A phenylalanine on a helix of the sulfur relay protein TusD/DsrE, from Marinomonas, offered an aromatic surface to a 66-residue minibinder. Nearby, the target's last strand presented two methionines among positively charged side chains.

Target sequence: MNYSLFITGSPTASRACHTALDFAEALLSDGAHQIHGVFFYEEAVAIANALAMPPRDECNIRNEWVAFAKQHSVPLYICIAAALRRGELNEAEAKRHEVANHNLAEGFLLEGLGSLISLTSESDRMMRFK

Starting binder sequence: SAVRALIKLLQSQPFRQSIDIEVIDPDGNIRDITIRYLPDGRFYVDGQSYSIEEFEEVYGTIFDAN

Predicted complex (target, then binder):
């Protein structure tokens, strides 16, 4: 079956990003299912902030998501409006907004809410973690 | 299946922890579910308790398309 994930809980104030990853790993463990994509919205866009540095003795949930996505060829989408509102930009958006720096980590793609709608309609189920 | 993945995840947690999940079908219909797995070996959802087998039977079609 085809699934998609929708994450809205903050990686620092909620377990949503951690629980979603554990679920995704368990879901794909038998090879019978696919994840079309993972869409981060609201506070969850903080997952993609390359400047967020957890203590070295803690799990880096961003790095774990990027590793998962690379291993399983799962796209990681960040809502562009939510990201920009929260000070997260890729190089293109930094140029468009005429700012000197950008901080979106590699492995994440800025997308509009149209991509979330497409993931919903193209998947057998979408699972939201908040 | 997605329901079995969720059971495995909840069973791996050592303490009472709730998981809040919304399940969204292709038409955009939403089912909001709060699940707790407690030391008595039962799942608690919307004020009801379930064995592992009951939970899989009741919620299997919600989490999986078939």
């Amino acid at each position: 079956m085809n699934y998609s994930l929708f994450i809205t809980g903050s990686p620092t104030a909620s377990r949503a990003c951690h629980t979603a990853l554990d679920f995704a790993e368990a879901l794909l463990s038998d090879g019978a299912h696919q994840i079309h994509g993972v869409f981060f919205y609201e506070e969850a866009v903080a997952i993609a902030n390359a400047l967020a540095m957890p203590p070295r003795d803690e799990c880096n949930i961003r790095n774990e998501w990027v590793a998962f996505a690379k291993q399983h060829s799962v796209p990681l989408y960040i809502c562009i409006a939510a990201a920009l509102r929260r000070g997260e930009l890729n190089e293109a958006e930094a140029k468009r907004h005429e700012v000197a720096n950008h901080n979106l980590a590699e492995g994440f793609l800025l997308e509009g809410l149209g991509s979330l709608i497409s993931l919903t309609s193209e998947s057998d189920r979408m699972m939201r973690f908040k | 299946s997605a329901v079995r993945a969720l059971i495995k995840l909840l069973q791996s947690q050592p303490f009472r922890q709730s998981i809040d999940i919304e399940v969204i079908d292709p038409d955009g219909n939403i089912r909001d579910i709060t699940i707790r797995y407690l030391p008595d070996g039962r799942f608690y959802v919307d004020g009801q308790s379930y064995s592992i087998e009951e939970f899989e039977e009741v919620y299997g079609t919600i989490f999986d398309a078939n």

All structures and outcomes described here were predicted by a model, and none was measured in an experiment.

That phenylalanine, Phe23, lay against Ala2, Ala5, Leu6 and Leu9 of the binder's first helix. The binder's first strand paired with the target's last, with backbone hydrogen bonds from Glu22 to target Arg128 and from Ile24 to target Met126. The binder's C-terminal tail reached target Met1 and Tyr3.

## Mutant 1: Q13E and T34F

Q13E and T34F gave a design predicted to bind better than the starting one. Neither loop position 13 nor position 34, on the second strand, touched the target steadily before or after. Elsewhere, binder Ala2 gained a backbone hydrogen bond to target Tyr3, and binder Asp20 a salt bridge with target Lys130. The benefit was presumably indirect and could not be assigned to either mutation. Both were kept, and this mutant became the current lead.

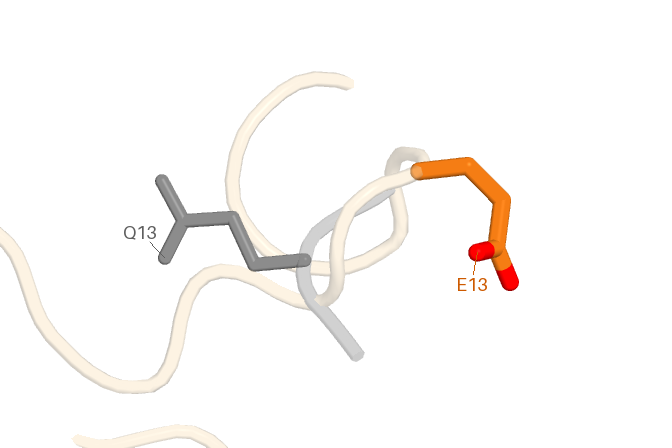
Q13E, with the old binder laid onto the new pose, the old side chain gray and the new one orange; target residues, blue in close-ups, were too distant to draw. Throughout, dashed lines are the polar contacts of just the one model drawn; the text follows the consensus of the predictions, so the two can differ.

## Mutant 2: I24T and P26K

The binder was modified through I24T and P26K, and its predicted affinity fell sharply. On the first strand, Thr24 kept the backbone bond to target Met126 but lost isoleucine's packing against it. In the following loop, Pro26 had rested on target Ser121 and Asp124, whereas Lys26 made only a backbone hydrogen bond to Asp124. Lost nonpolar contact at either position could have been responsible.

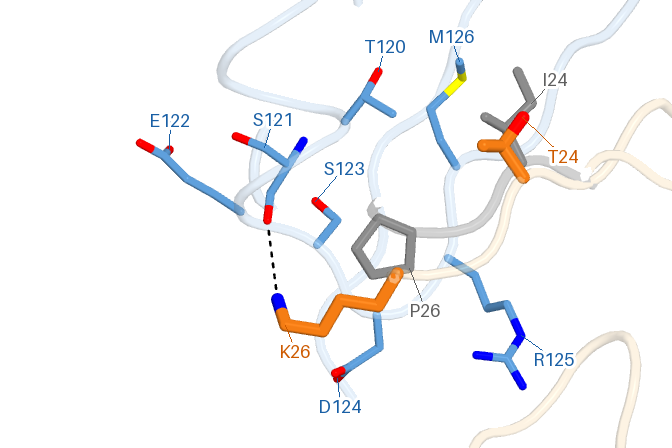
I24T and P26K beside target residues Thr120 to Met126.

## Mutant 3: L6F and P26K

The model said that L6F with P26K greatly weakened the interface. In the first helix, Phe6 retained leucine's contact with target Phe23 and also reached Thr19. Binder Lys26 exchanged proline's packing for a salt bridge with target Asp124, while binder Ile21 came away from target Met127. The added contacts evidently did not compensate. P26K, shared with the previous mutant, was a suspect but had not been isolated.

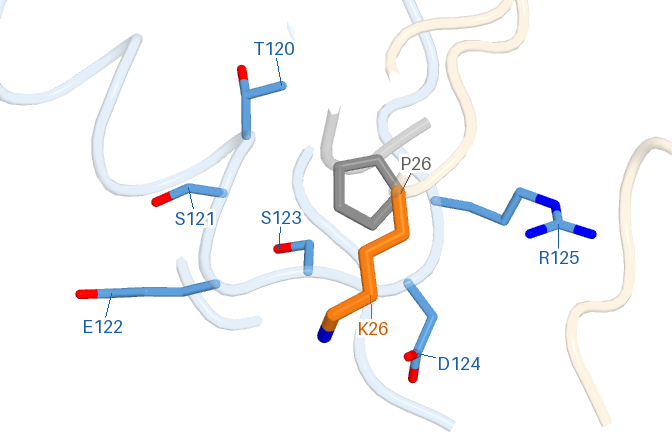
P26K near target Ser121, Asp124 and Arg125.

## Mutant 4: I21L

I21L yielded a binder expected to be poorer than the current lead. From the first strand, Ile21 had touched both Met127 and Phe129 of the target, but Leu21 reached only Met127. Binder Ala65 gained a contact with target Asp124. Leucine and isoleucine are isomers, so the result suggested that shape mattered: branching at the beta carbon suits a strand and may have held the side chain against Phe129.

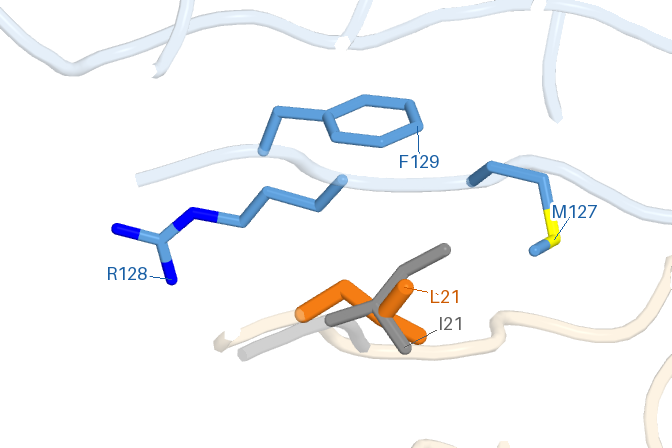
I21L with target Met127, Arg128 and Phe129.

## Mutant 5: I24T

With I24T as the only modification, computed affinity dropped steeply, and the binder could not be placed reliably. Ile24 had supplied both a backbone bond and side-chain packing to target Met126. Threonine is also beta-branched, but smaller and polar, so hydrophobic bulk seemed important here. This mutation alone could have accounted for the loss in mutant 2.

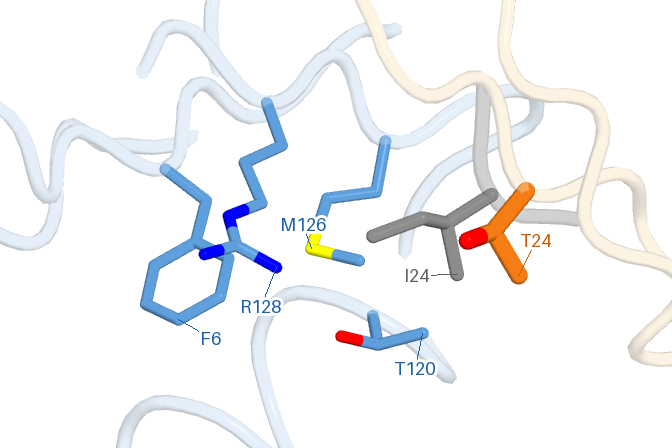
I24T among target Phe6, Thr120, Met126 and Arg128.

## Mutant 6: S1D and P26K

According to the model, S1D and P26K weakened the interface severely, leaving no dependable pose from which to read new contacts. In the current lead, the backbone of N-terminal Ser1 had bonded to target His33, and Pro26 had lain against target Ser121 and Asp124. Three mutants containing P26K had now fared badly, which hinted that the rigid ring was useful, although each carried a second mutation.

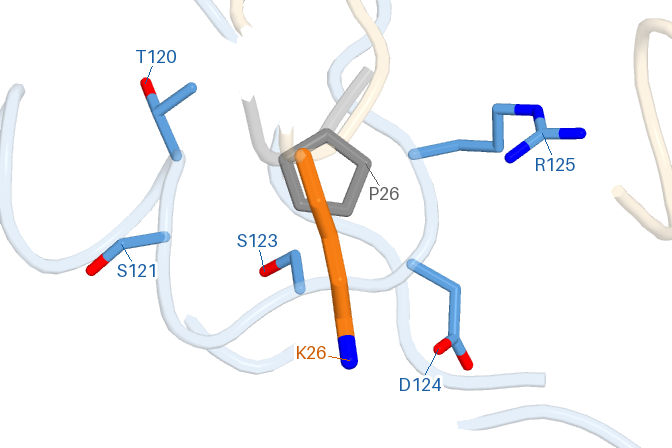
P26K with target Thr120, Ser121, Ser123, Asp124 and Arg125.

## Mutant 7: A2V and A65I

A2V and A65I produced a far poorer predicted binder than the current lead, with no trustworthy placement on the target. Ala2, in the first helix, had fitted against target Tyr3 and Phe23 and bonded to Tyr3 through its backbone. Ala65, in the tail, had touched target Met1. Both mutations put branched side chains where a methyl group had been, so crowding at either end was plausible.

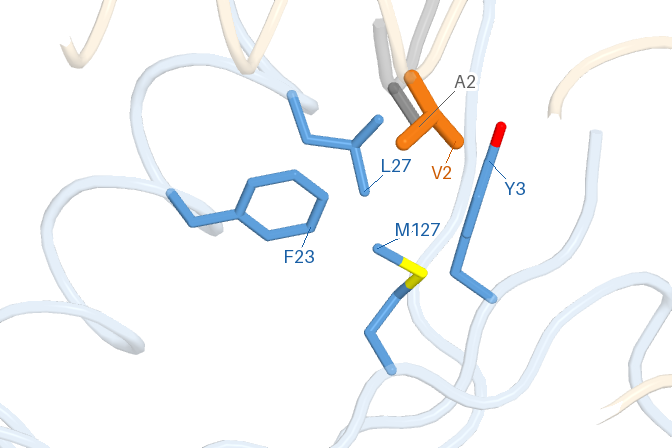
A2V among target Tyr3, Phe23, Leu27 and Met127.

## Mutant 8: L9F and R16V

L9F and R16V were introduced, and modelled affinity fell a long way, with the pose left uncertain. Helical Leu9 had lain against target Asp22 and Phe23. Loop residue Arg16, although close to the like charge of target Arg15, had made a hydrogen bond to target Thr19 and a salt bridge with Asp22. Valine's side chain could make neither, and phenylalanine may have been too bulky at position 9, but the two effects could not be separated.

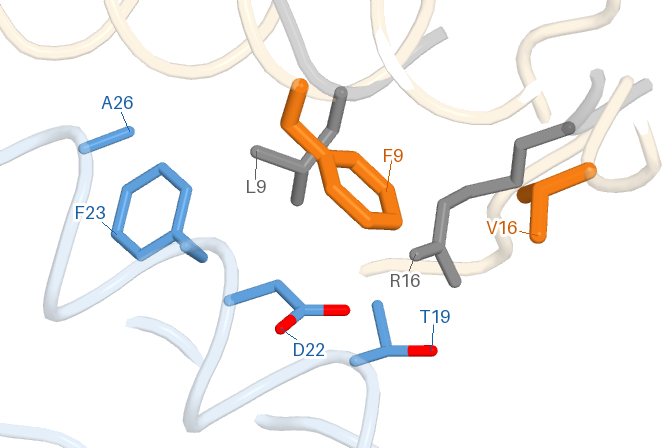
L9F and R16V with target Thr19, Asp22, Phe23 and Ala26.

## Mutant 9: A65I

The model indicated that A65I alone made the interface much weaker. Ile65 kept alanine's contact with target Met1 and added one with Asp124, so the contacts did not explain the loss. The result did show that mutant 7 could not be taken as evidence against A2V.

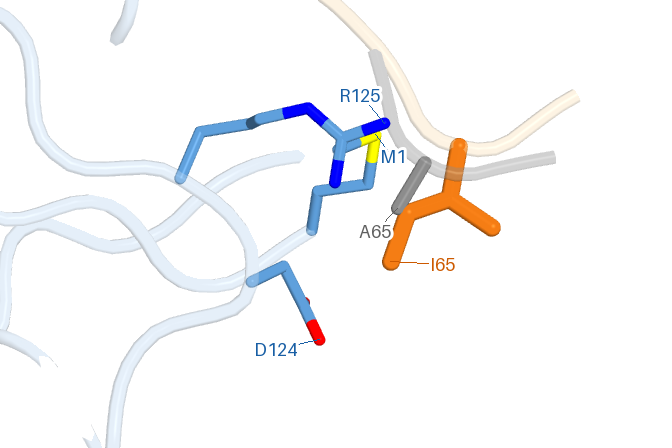
A65I beside target Met1, Asp124 and Arg125.

## Mutant 10: A65P

A65P, at the same tail position, gave a better predicted binder and was carried into the current lead. Pro65 still touched target Met1 and also lay against Arg125. The backbone hydrogen bond to target Tyr3 now came from binder Phe63 instead of Ala2. Proline restricts the backbone, and it may have settled the tail in a way that isoleucine's added bulk could not.

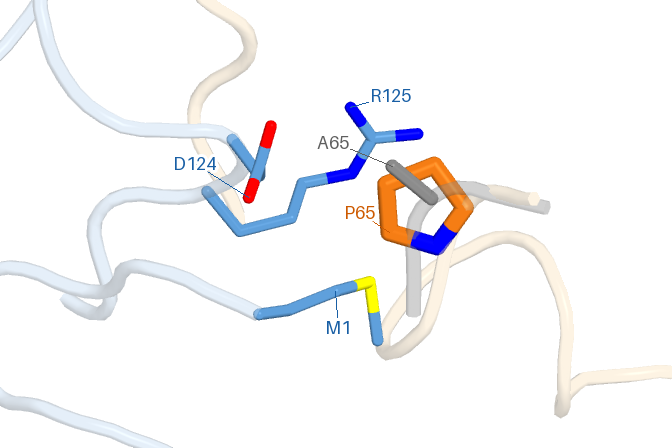
A65P beside target Met1, Asp124 and Arg125.

## Mutant 11: L9A and I21F

The binder was altered through L9A and I21F, and its expected affinity fell. Ala9 still touched target Asp22 and Phe23, but Phe21 lost target Phe129 while keeping Met127. Binder Ser12 and Glu13 gained hydrogen bonds to the target helix, whereas binder Ser1 and Asp64 lost theirs to target His33 and Tyr3. The missing Phe129 contact echoed I21L and offered one explanation, without clearing L9A.

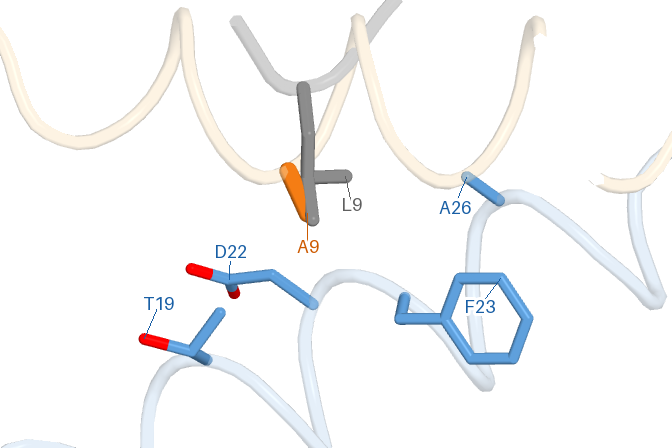
L9A facing target Thr19, Asp22, Phe23 and Ala26.

## Mutant 12: E22F and V23T

In the model, E22F and V23T weakened the interface drastically, and no reliable pose emerged. Both lay in the pairing strand, where Glu22 had formed salt bridges with target Arg128 and Lys130, and Val23 had nestled against target Arg125 and Met127. One mutation removed a complementary charge and the other put a hydroxyl into a nonpolar contact. Either might have unsettled the pairing.

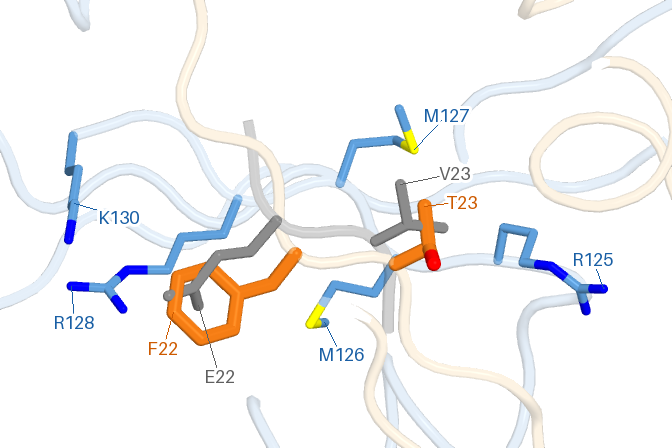
E22F and V23T along target Arg125, Met126, Met127, Arg128 and Lys130.

## Mutant 13: K8Q and E22Y

K8Q and E22Y made a binder predicted to be much poorer than the current lead. Helical Gln8, like the lysine before it, only grazed target Ala26. Tyr22 kept the backbone bond and packing with target Arg128 and both touched and hydrogen-bonded to Lys130, but glutamate's salt bridges were gone. Binder Asp32 also lost its bridge to target Lys130, and binder Phe63 its bond to target Tyr3. Lost charge and aromatic bulk were both possible causes.

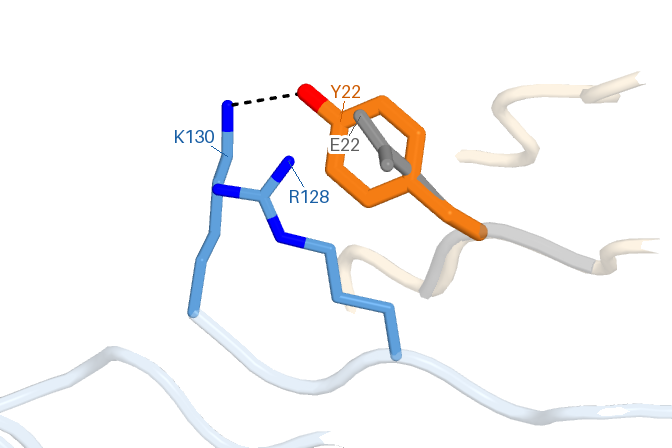
E22Y with target Arg128 and Lys130.

## Mutant 14: A5K and D64E

After A5K and D64E, predicted affinity declined. Helical Ala5 had sat against target Phe23, Ala26 and Leu27. Lys5 kept only Ala26 of these, although it formed a salt bridge with target Asp30. In the tail, Glu64 stayed on target Met1 but hydrogen-bonded to His33 instead of Tyr3. Binder Ser1, Ala2 and Ile21 also lost contacts. The new polar interactions apparently did not repay the loss of close packing.

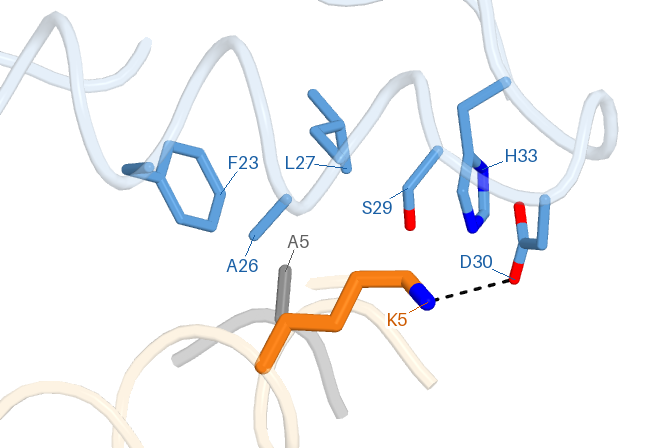
A5K near target Phe23, Ala26, Leu27 and Asp30.

## Mutant 15: I24T

The model said that I24T, now in the current lead containing Pro65, again weakened the interface greatly. This time the pose was readable. Thr24 preserved the backbone bond to target Met126, but its side chain touched target Thr120 instead, and binder Pro26 lost contact with target Ser121. Strand pairing alone seemed insufficient without isoleucine's hydrophobic contact with Met126.

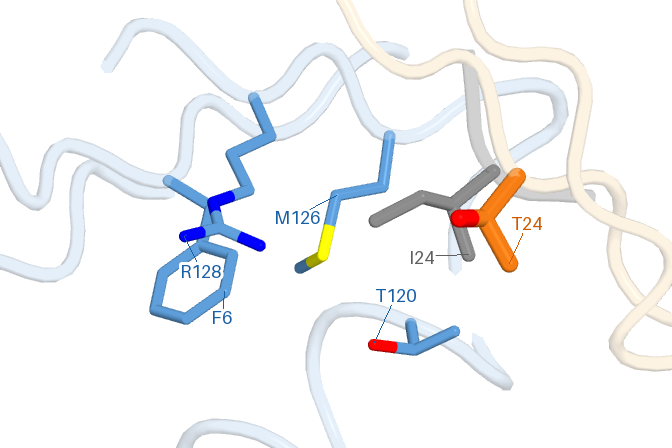
I24T with target Phe6, Thr120, Met126 and Arg128.

## Mutant 16: R16G and E22L

R16G and E22L left predicted binding about level with the current lead and were not kept. Gly16 gave up the salt bridge with target Asp22 but also removed a positive charge near target Arg15. Leu22 lost glutamate's salt bridges while preserving the backbone bond and packing with target Arg128. Binder Leu9 and Ile19 gained contacts with target Thr19 and Phe129, respectively. The salt bridges thus appeared dispensable in this combination, making lost charge an incomplete explanation for mutants 12 and 13.

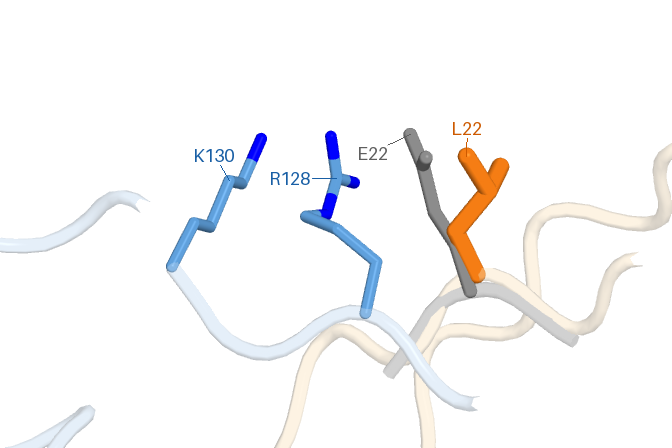
E22L with target Arg128 and Lys130.

## Mutant 17: T61S

The second helix was modified through T61S, and computed affinity held roughly steady. Thr61 had made a backbone hydrogen bond to target Arg125, which Ser61 merely brushed. That bond seemed to contribute little, perhaps because binder Ile62 also bonded to the same arginine. The current lead kept threonine.

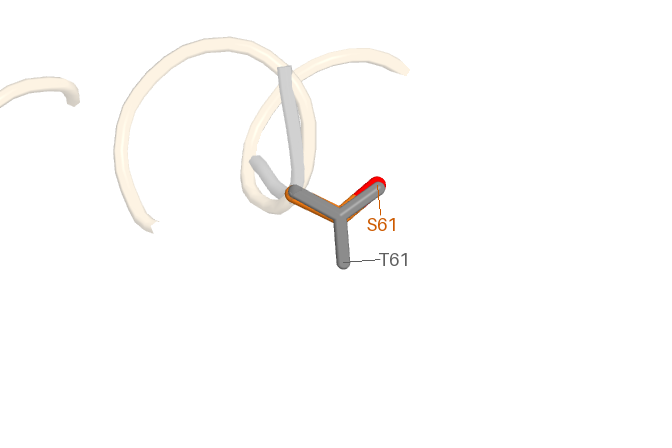
T61S, with no target residue near enough to draw.

## Mutant 18: V23E and D64S

The model found the interface far weaker with V23E and D64S and could not settle on a pose. Binder Val23 had contacted target Arg125 and Met127, while binder Asp64 had touched target Met1 and hydrogen-bonded to Tyr3. Glutamate can pair with arginine, but its charge may have been costly against methionine. That reading agreed with the mutant containing V23T, although neither mutation at position 23 was tested alone.

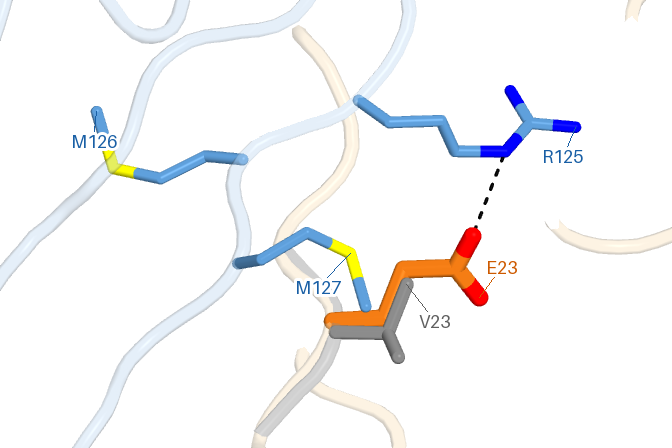
V23E beside target Arg125, Met126 and Met127.

## Mutant 19: L9T and Q48V

L9T and Q48V gave a binder expected to be better than the current lead, and both were kept. Thr9 preserved leucine's contacts with target Asp22 and Phe23 and added a hydrogen bond to the Phe23 backbone. Binder Lys8 settled against target Ala26 and binder Glu13 bonded to target Thr19, while binder Ala2 and Ile19 lost contact with target Phe23 and Thr19, respectively. A smaller, polar side chain may have reseated the helix. Position 48, on the fourth strand, made no steady target contact in either form, but an indirect contribution remained possible.

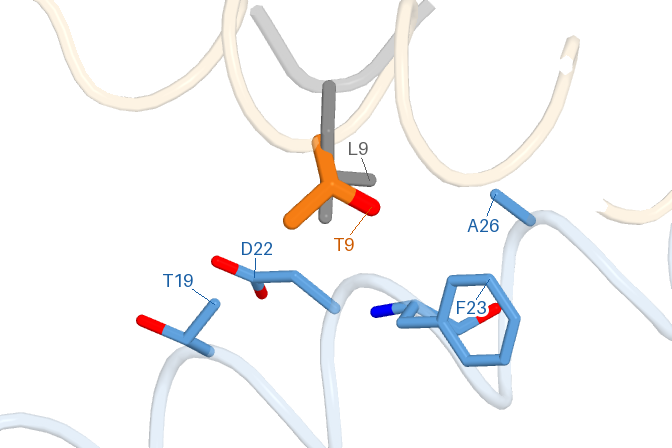
L9T facing target Thr19, Asp22, Phe23 and Ala26.

## What the target wanted from a binder

Mutant 19 was the best design overall. It carried L9T, Q13E, T34F, Q48V and A65P, and was predicted to bind far better than the starting design.

Final binder sequence: SAVRALIKTLQSEPFRQSIDIEVIDPDGNIRDIFIRYLPDGRFYVDGVSYSIEEFEEVYGTIFDPN

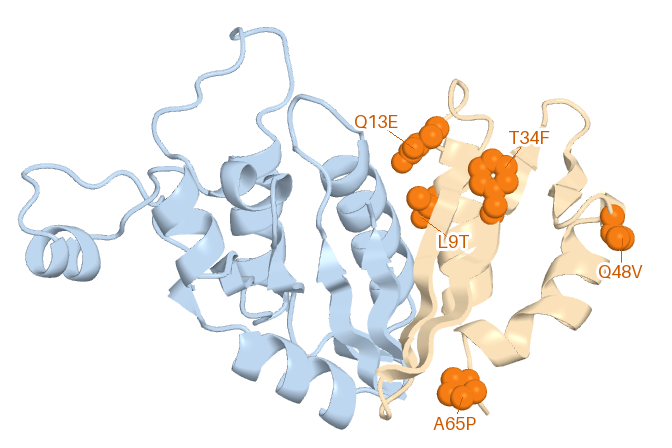
The whole final complex, with the target pale blue, the binder pale orange and side chains that differ from the start as orange spheres.

The predictions favored a binder strand paired with target Met126 and Arg128 and furnished with beta-branched hydrophobic side chains. Single mutations gave the clearest support to Ile24 against target Met126 and Ile21 against target Phe129. Support for binder Val23 and Pro26 came only from double mutants. Binder position 22 accommodated glutamate, or leucine alongside R16G, whereas both mutants with an aromatic residue there fared badly.

Around target Phe23, the favored binder helix carried small Ala5, hydrophobic Leu6 and a threonine at position 9 that could both pack and hydrogen-bond. In the tail, the favored design retained Asp64 against target Met1 and Tyr3, and proline outperformed alanine at position 65.

The predictions argued against threonine at binder position 24, leucine at 21 and isoleucine at 65. Less directly, they disfavored polar residues at 23, lysine at 5 or 26, and phenylalanine at 9 or 21. Mutants that gained a salt bridge while giving up close packing were predicted to bind less well, which suggested preserving the nonpolar fit first and adding polar contacts around it.